# Side-chain substitutions in a minibinder against an F420-dependent oxidoreductase

The target is a PPOX class F420-dependent oxidoreductase from unclassified Caldilineaceae.

Target sequence: MKLSDIGNPKYIALETFRQNGQAVRTPVWTVAQEGKLLVWTQGDSWKVRRARNNPRVRVARCDMRGNVQGPWVECVVRSISDDEETKRAMAGLLRRKYPFAVAVLSLIAVIRGTNKGQVVVEIGDV

The starting design is a helical minibinder of 66 residues: NAIVDLLEDVEHAIDEELDDEIDELEEIDLGKNEEARRLYDFLKRLKPFVERIFEELIRAAEEAAQ

The site on the target combines largely nonpolar side chains, including Y11, P27, V28, W29, M64 and F100, with the positively charged K10, R18, K47, R49, R50, R65 and R112. The binder meets it mainly through helix 1. All structures and outcomes here come from computation, and none has been measured in a laboratory.

## D9->W/E27->Y

Q: How does a candidate with aromatic rings in place of two helix 1 acids compare with the start?

A: It ranks far worse. Binder D9 originally forms a salt bridge with target K10, and binder E27 with target R18 and R50. Neither ring can replace that charge pairing, a possible cause, but the candidate cannot be placed reliably enough to read new contacts.

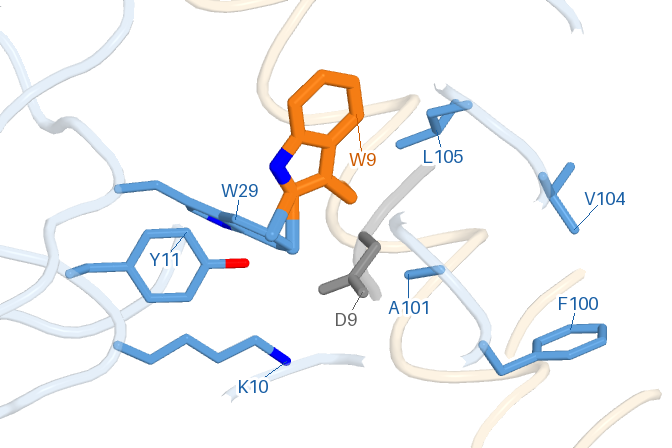
D9->W near target K10, W29 and F100, with the old side chain gray, the new one orange and target residues blue. These views use one predicted model apiece and draw its polar contacts as dashes; the text follows the consensus of the predictions, so the two can differ.

## D5->F/E27->R

Q: What happens with phenylalanine early in helix 1 and arginine at its far end?

A: The ranking is again far worse, with no dependable model of the complex. In the start, binder D5 rests against target F100. Arginine at 27 would face the target's positive R18 and R50, so repulsion is plausible, although the two substitutions are not separated.

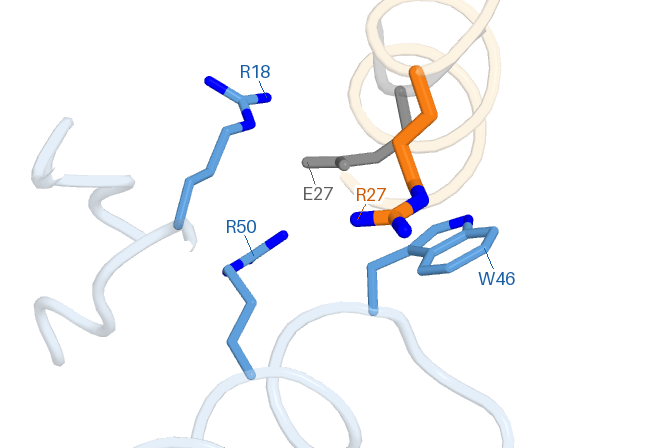
E27->R with target R18, W46 and R50.

## D20->T

Q: How does threonine do in place of this helix 1 aspartate?

A: It ranks worse. Binder D20 pairs with target K47, whereas the neutral threonine only grazes that lysine and target S45. A new hydrogen bond from binder E24 to target W46 apparently fails to make up for the lost salt bridge.

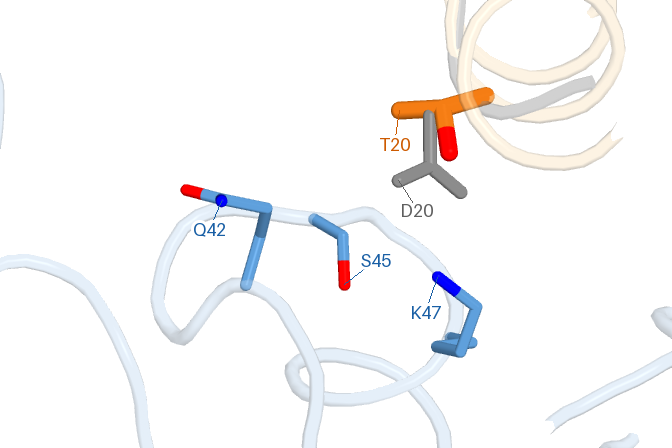
D20->T beside target S45 and K47.

## H12->F

Q: What comes of exchanging one ring for another on helix 1?

A: The candidate ranks better and becomes the current lead. Binder H12 lies against target Y11, P27, V28 and W29 and hydrogen bonds to the backbone of target M64. Phenylalanine gives up that bond, keeps the other contacts and also packs against M64. This largely hydrophobic pocket seems to value a nonpolar ring above the hydrogen bond.

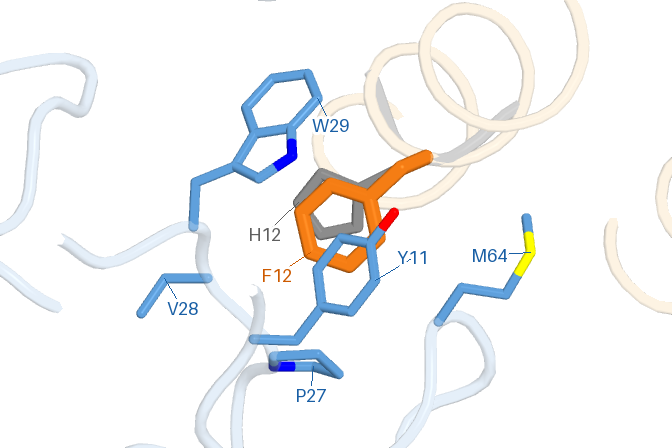
H12->F among target Y11, P27, V28, W29 and M64.

## E8->K

Q: With F12 carried forward, what does reversing the charge at binder position 8 do?

A: The ranking hardly moves. Glutamate and lysine both lean on target M64, a contact that probably uses the carbon chain they share and depends little on charge.

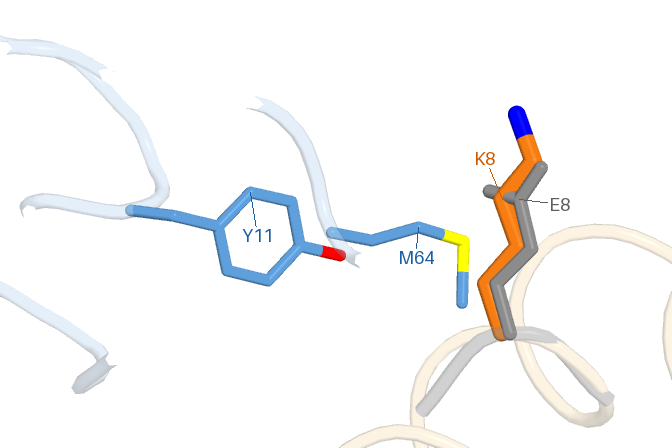
E8->K beside target Y11 and M64.

## E51->A/E55->S

Q: What if two helix 2 glutamates become small and neutral?

A: The candidate ranks about the same and is not kept. Alanine at 51 retains the contact with target R65, and serine at 55 hydrogen bonds to that arginine, which the glutamate only brushed. Neither acid appears essential here.

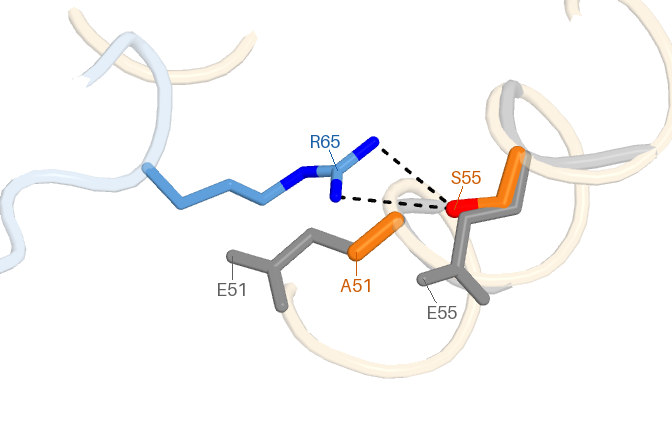
E51->A/E55->S next to target R65.

## F12->Q/E27->T

Q: How do two neutral, polar replacements on helix 1 fare?

A: They rank far worse, and the binder's position becomes uncertain. Glutamine removes the ring from the target pocket around Y11 and W29, while threonine removes the charge facing target R18 and R50. Either loss could be responsible.

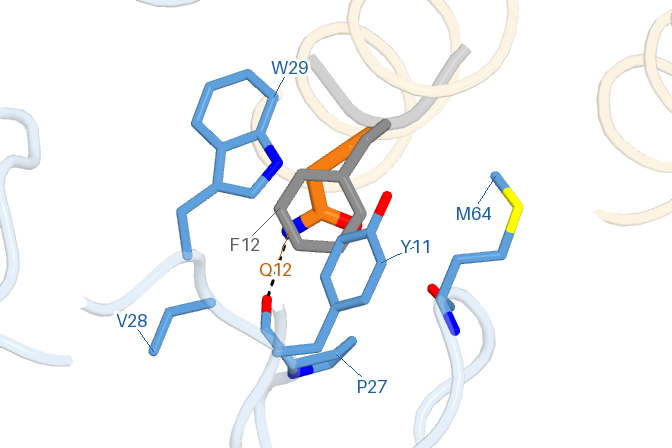
F12->Q among target Y11, P27, W29 and M64.

## E16->Y

Q: What is the effect of tyrosine in the middle of helix 1?

A: This candidate ranks worse. Binder E16 hydrogen bonds to target T41 and forms a salt bridge with target K47. Tyrosine still bonds to T41 and packs against it, but has no charge for K47. The lost pairing or the ring's bulk might explain the drop.

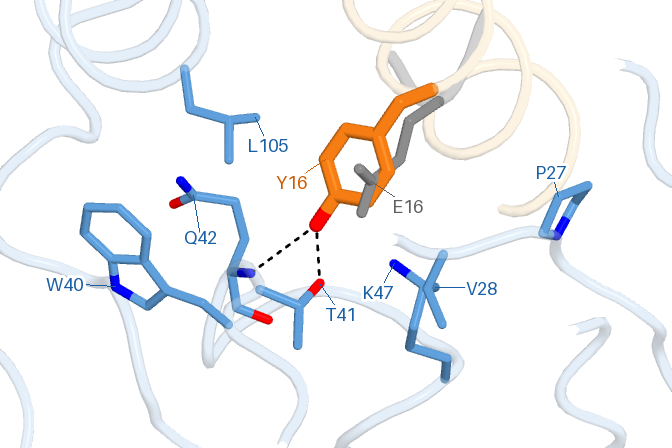
E16->Y near target V28, T41 and K47.

## E16->Q/E17->S

Q: What follows when this glutamate and its neighbor become glutamine and serine?

A: The ranking is essentially unchanged, so the current lead stays. Binder Q16 loses the links to target T41 and K47 and only skims nearby nonpolar residues. Serine at 17 trades packing on target I108 and R112, and a salt bridge to the latter, for a hydrogen bond to R112. Binder E24 gains a salt bridge with target R49, which may compensate. Charge at 16 looks dispensable, making bulk the likelier problem with tyrosine.

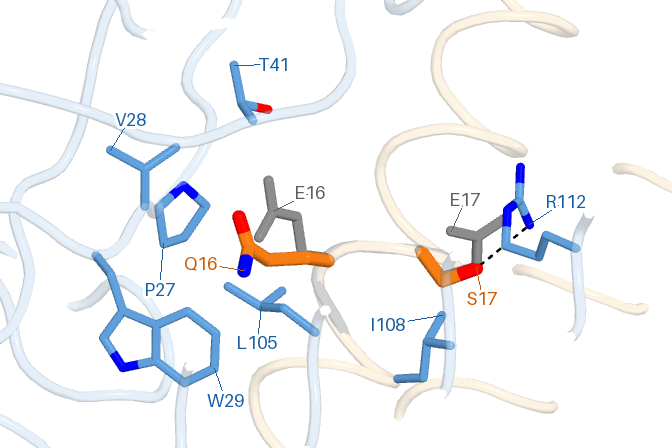
E16->Q/E17->S with target W29, T41, I108 and R112.

## D9->S/E11->A

Q: How does the design respond to trimming two acids early in helix 1?

A: It ranks worse. Serine at 9 still touches target W29 and F100 and adds V104, but loses the salt bridge to target K10. Alanine at 11 loses the pairing with target R65 and most contact with M64. Binder E8 switches from target M64 to K10, and helix 2 adds some packing, apparently too little to replace the two acids.

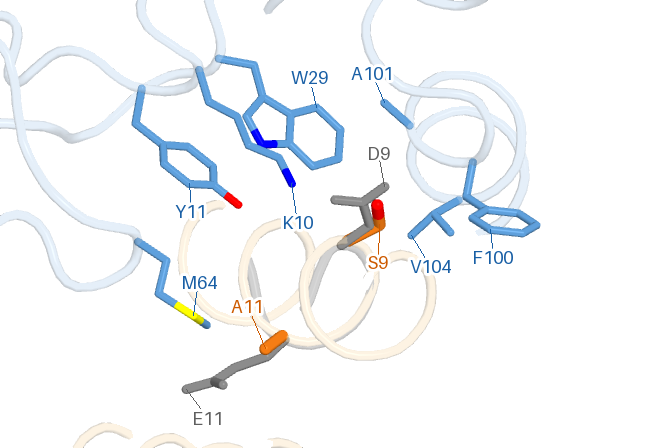
D9->S/E11->A near target K10, W29, M64 and F100.

## E8->Y/E27->K

Q: Where does a candidate with tyrosine at 8 and lysine at 27 land?

A: It ranks far worse and yields no trustworthy arrangement on the target. In the current lead, binder E8 touches target M64, and E27 lies against target W46 while pairing with R18 and R50. Every candidate that replaces E27 has fallen sharply, which suggests that this acid matters, though each carries a second substitution.

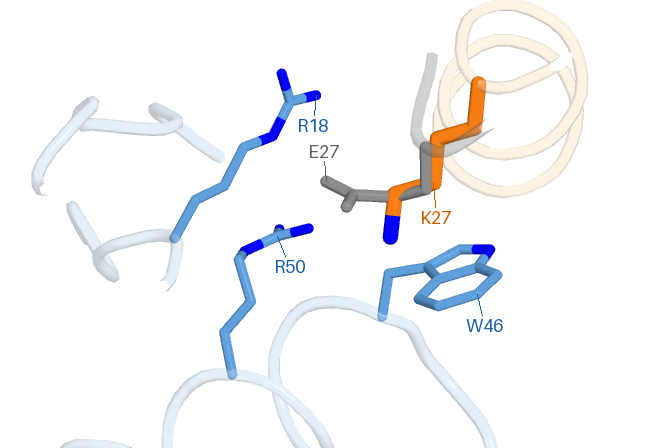
E27->K with target R18, W46 and R50.

## D9->E/E16->M

Q: What do a longer acid at 9 and methionine at 16 bring?

A: The pair ranks better, and both substitutions join F12 in the current lead. Binder E9 keeps the contacts with target W29 and F100, reaches Y98 and P99, and hydrogen bonds to the target backbone at F100 and A101. Its extra carbon plausibly helps the carboxylate reach those backbone amides, while binder E8 takes over the salt bridge to target K10.

Binder M16 exchanges polar links to target T41 and K47 for nonpolar contact with W29. Elsewhere, binder E24 pairs with target R49, and E17 loses its packing against target R112. Neither substitution can be credited alone.

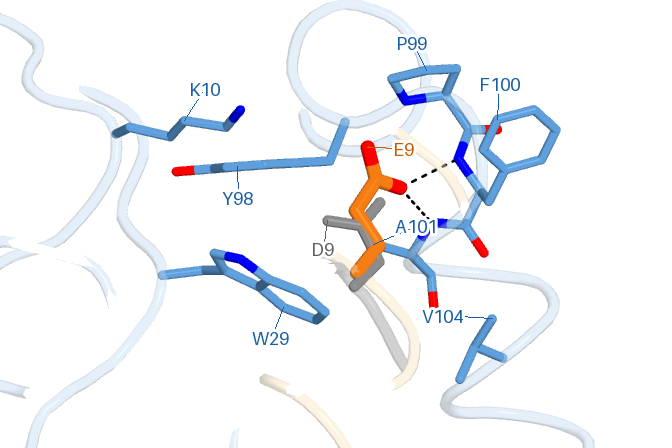
D9->E near target K10, W29, Y98, P99, F100 and A101.

## L6->F

Q: Does an aromatic ring in place of this helix 1 leucine change the ranking?

A: Not appreciably, and leucine stays. Both side chains sit against target F100, so the ring seems to add little to an existing hydrophobic contact.

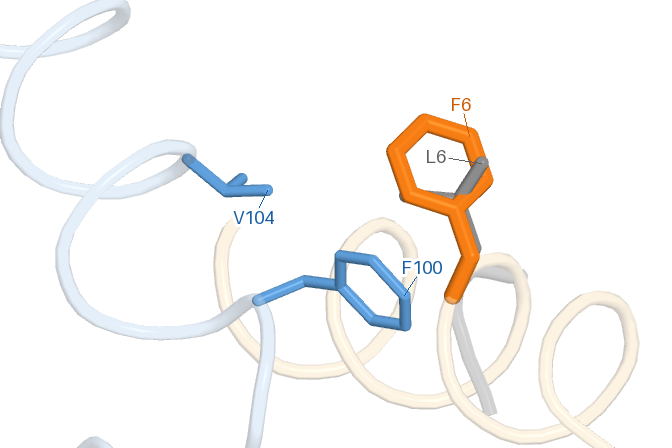
L6->F beside target F100 and V104.

## D20->S/E55->Q

Q: What results from neutralizing one acid on each helix?

A: A worse ranking follows. In the current lead, binder D20 pairs with target K47 and binder E55 with target R65. Both salt bridges disappear, as does the one from binder E24 to target R49, though binder E26 gains one with target R18. The result agrees with D20->T, but position 55 may contribute.

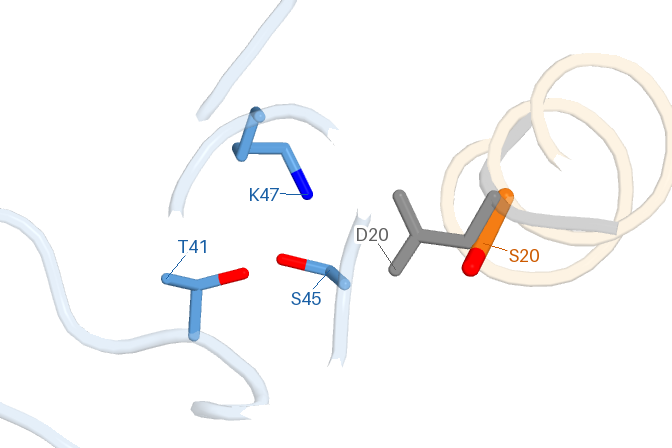
D20->S near target T41, S45 and K47.

## A2->L/E55->R

Q: How does leucine near the binder's N terminus combine with arginine on helix 2?

A: The candidate ranks about level with the current lead and is set aside. Leucine makes fuller contact with target F100 than alanine does, while arginine replaces a salt bridge with a like charge near target R65. The effects may cancel, or both may be small.

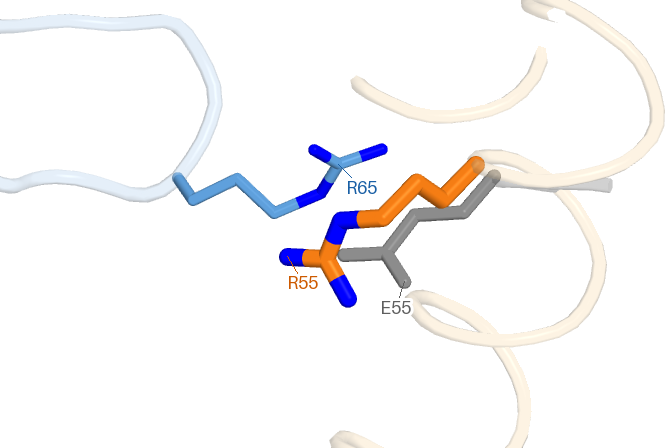
E55->R next to target R65.

## F12->W/E24->L

Q: What happens with a larger ring at 12 and leucine at 24?

A: The design ranks far worse. Tryptophan touches the same target residues as phenylalanine, but binder E9 loses contact with target P99 and binder V10 with target V104. New contacts form farther along the helix, hinting that the larger ring shifts it. Leucine still meets target W46 but cannot pair with R49, so either substitution may be at fault.

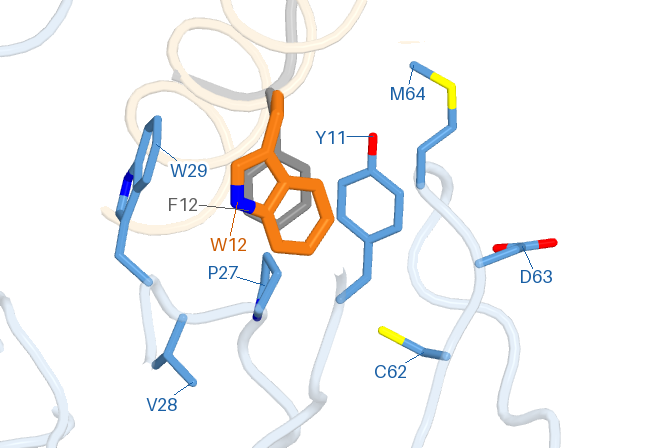
F12->W among target Y11, P27, V28, W29 and M64.

## M16->Q

Q: How does a polar side chain of similar size compare with methionine?

A: The two rank about equally, and M16 is retained. Methionine packs against target W29, whereas glutamine makes only glancing contact with target P27, V28 and W29. That packing therefore seems to contribute little, which points indirectly to E9 as the source of the earlier gain.

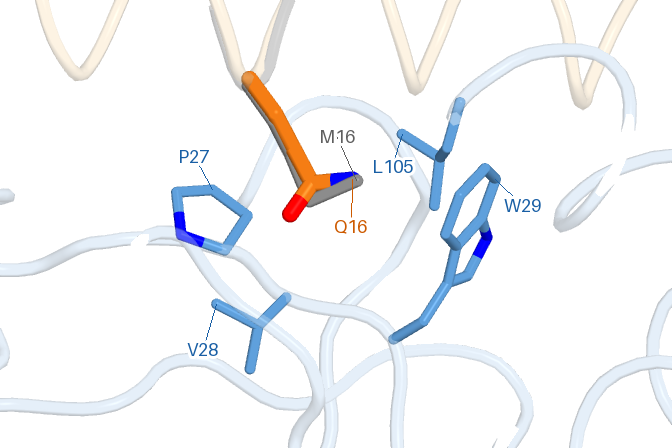
M16->Q near target P27, V28 and W29.

## E11->R/A13->L

Q: What does helix 1 make of a reversed charge at 11 and more bulk at 13?

A: This candidate ranks far worse. Binder R11 hydrogen bonds to the backbone of target M64 but puts positive charge beside target R65, formerly a salt bridge partner. Leucine presses on target W29, V104 and L105, which alanine scarcely reaches. Repulsion, crowding or both may outweigh the added contacts.

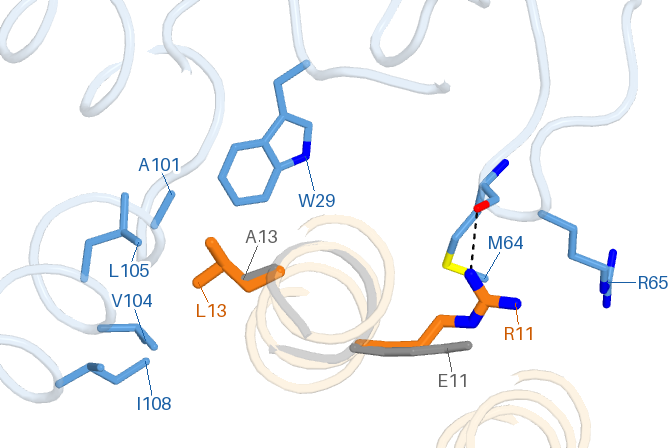
E11->R/A13->L with target W29, M64, R65, V104 and L105.

## E9->K/E51->Q

Q: How do lysine at 9 and glutamine at 51 perform?

A: Together they rank far worse. Binder K9 loses the hydrogen bonds to the target backbone at F100 and A101 and sits near the positive target K10. Salt bridges from binder E8 and E24 also vanish. Glutamine at 51 keeps its contact with target R65, so the charge reversal is the likelier cause.

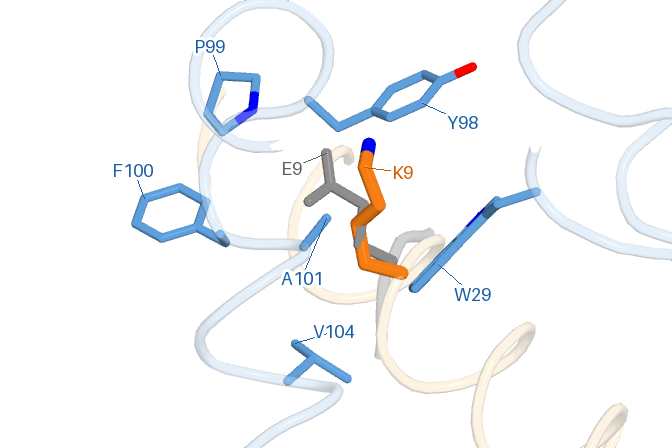
E9->K near target W29, Y98, F100 and A101.

## The final design

The best design overall carries D9->E/H12->F/E16->M. It ranks far better than the start, and its interface is predicted with confidence.

Final sequence: NAIVDLLEEVEFAIDMELDDEIDELEEIDLGKNEEARRLYDFLKRLKPFVERIFEELIRAAEEAAQ

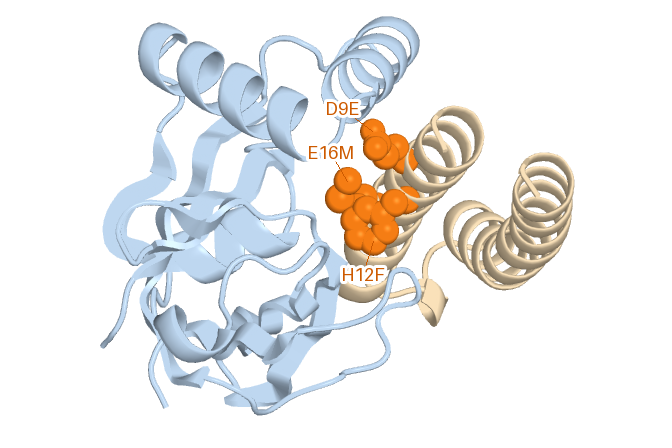
The final complex, with the target pale blue, the binder pale orange and the side chains from D9->E/H12->F/E16->M as orange spheres.

## What this target wants from a binder

The predictions favor an acidic helix with a nonpolar ring at binder position 12, set against target Y11, P27, V28, W29 and M64. Phenylalanine there and aspartate at 20, facing target K47, have the clearest support because single substitutions test them. Paired substitutions suggest keeping glutamate at 9 for the target backbone at F100 and A101, at 11 for target R65, and at 27 for target R18 and R50.

There is more freedom at binder positions 6, 8, 51 and 55, and position 16 accepts methionine or glutamine. The predictions disfavor tyrosine at 16 and small neutral residues at 20. With less certainty about individual causes, they also argue against positive charge at 9, 11 or 27, tryptophan at 12, and leucine at 13 or 24.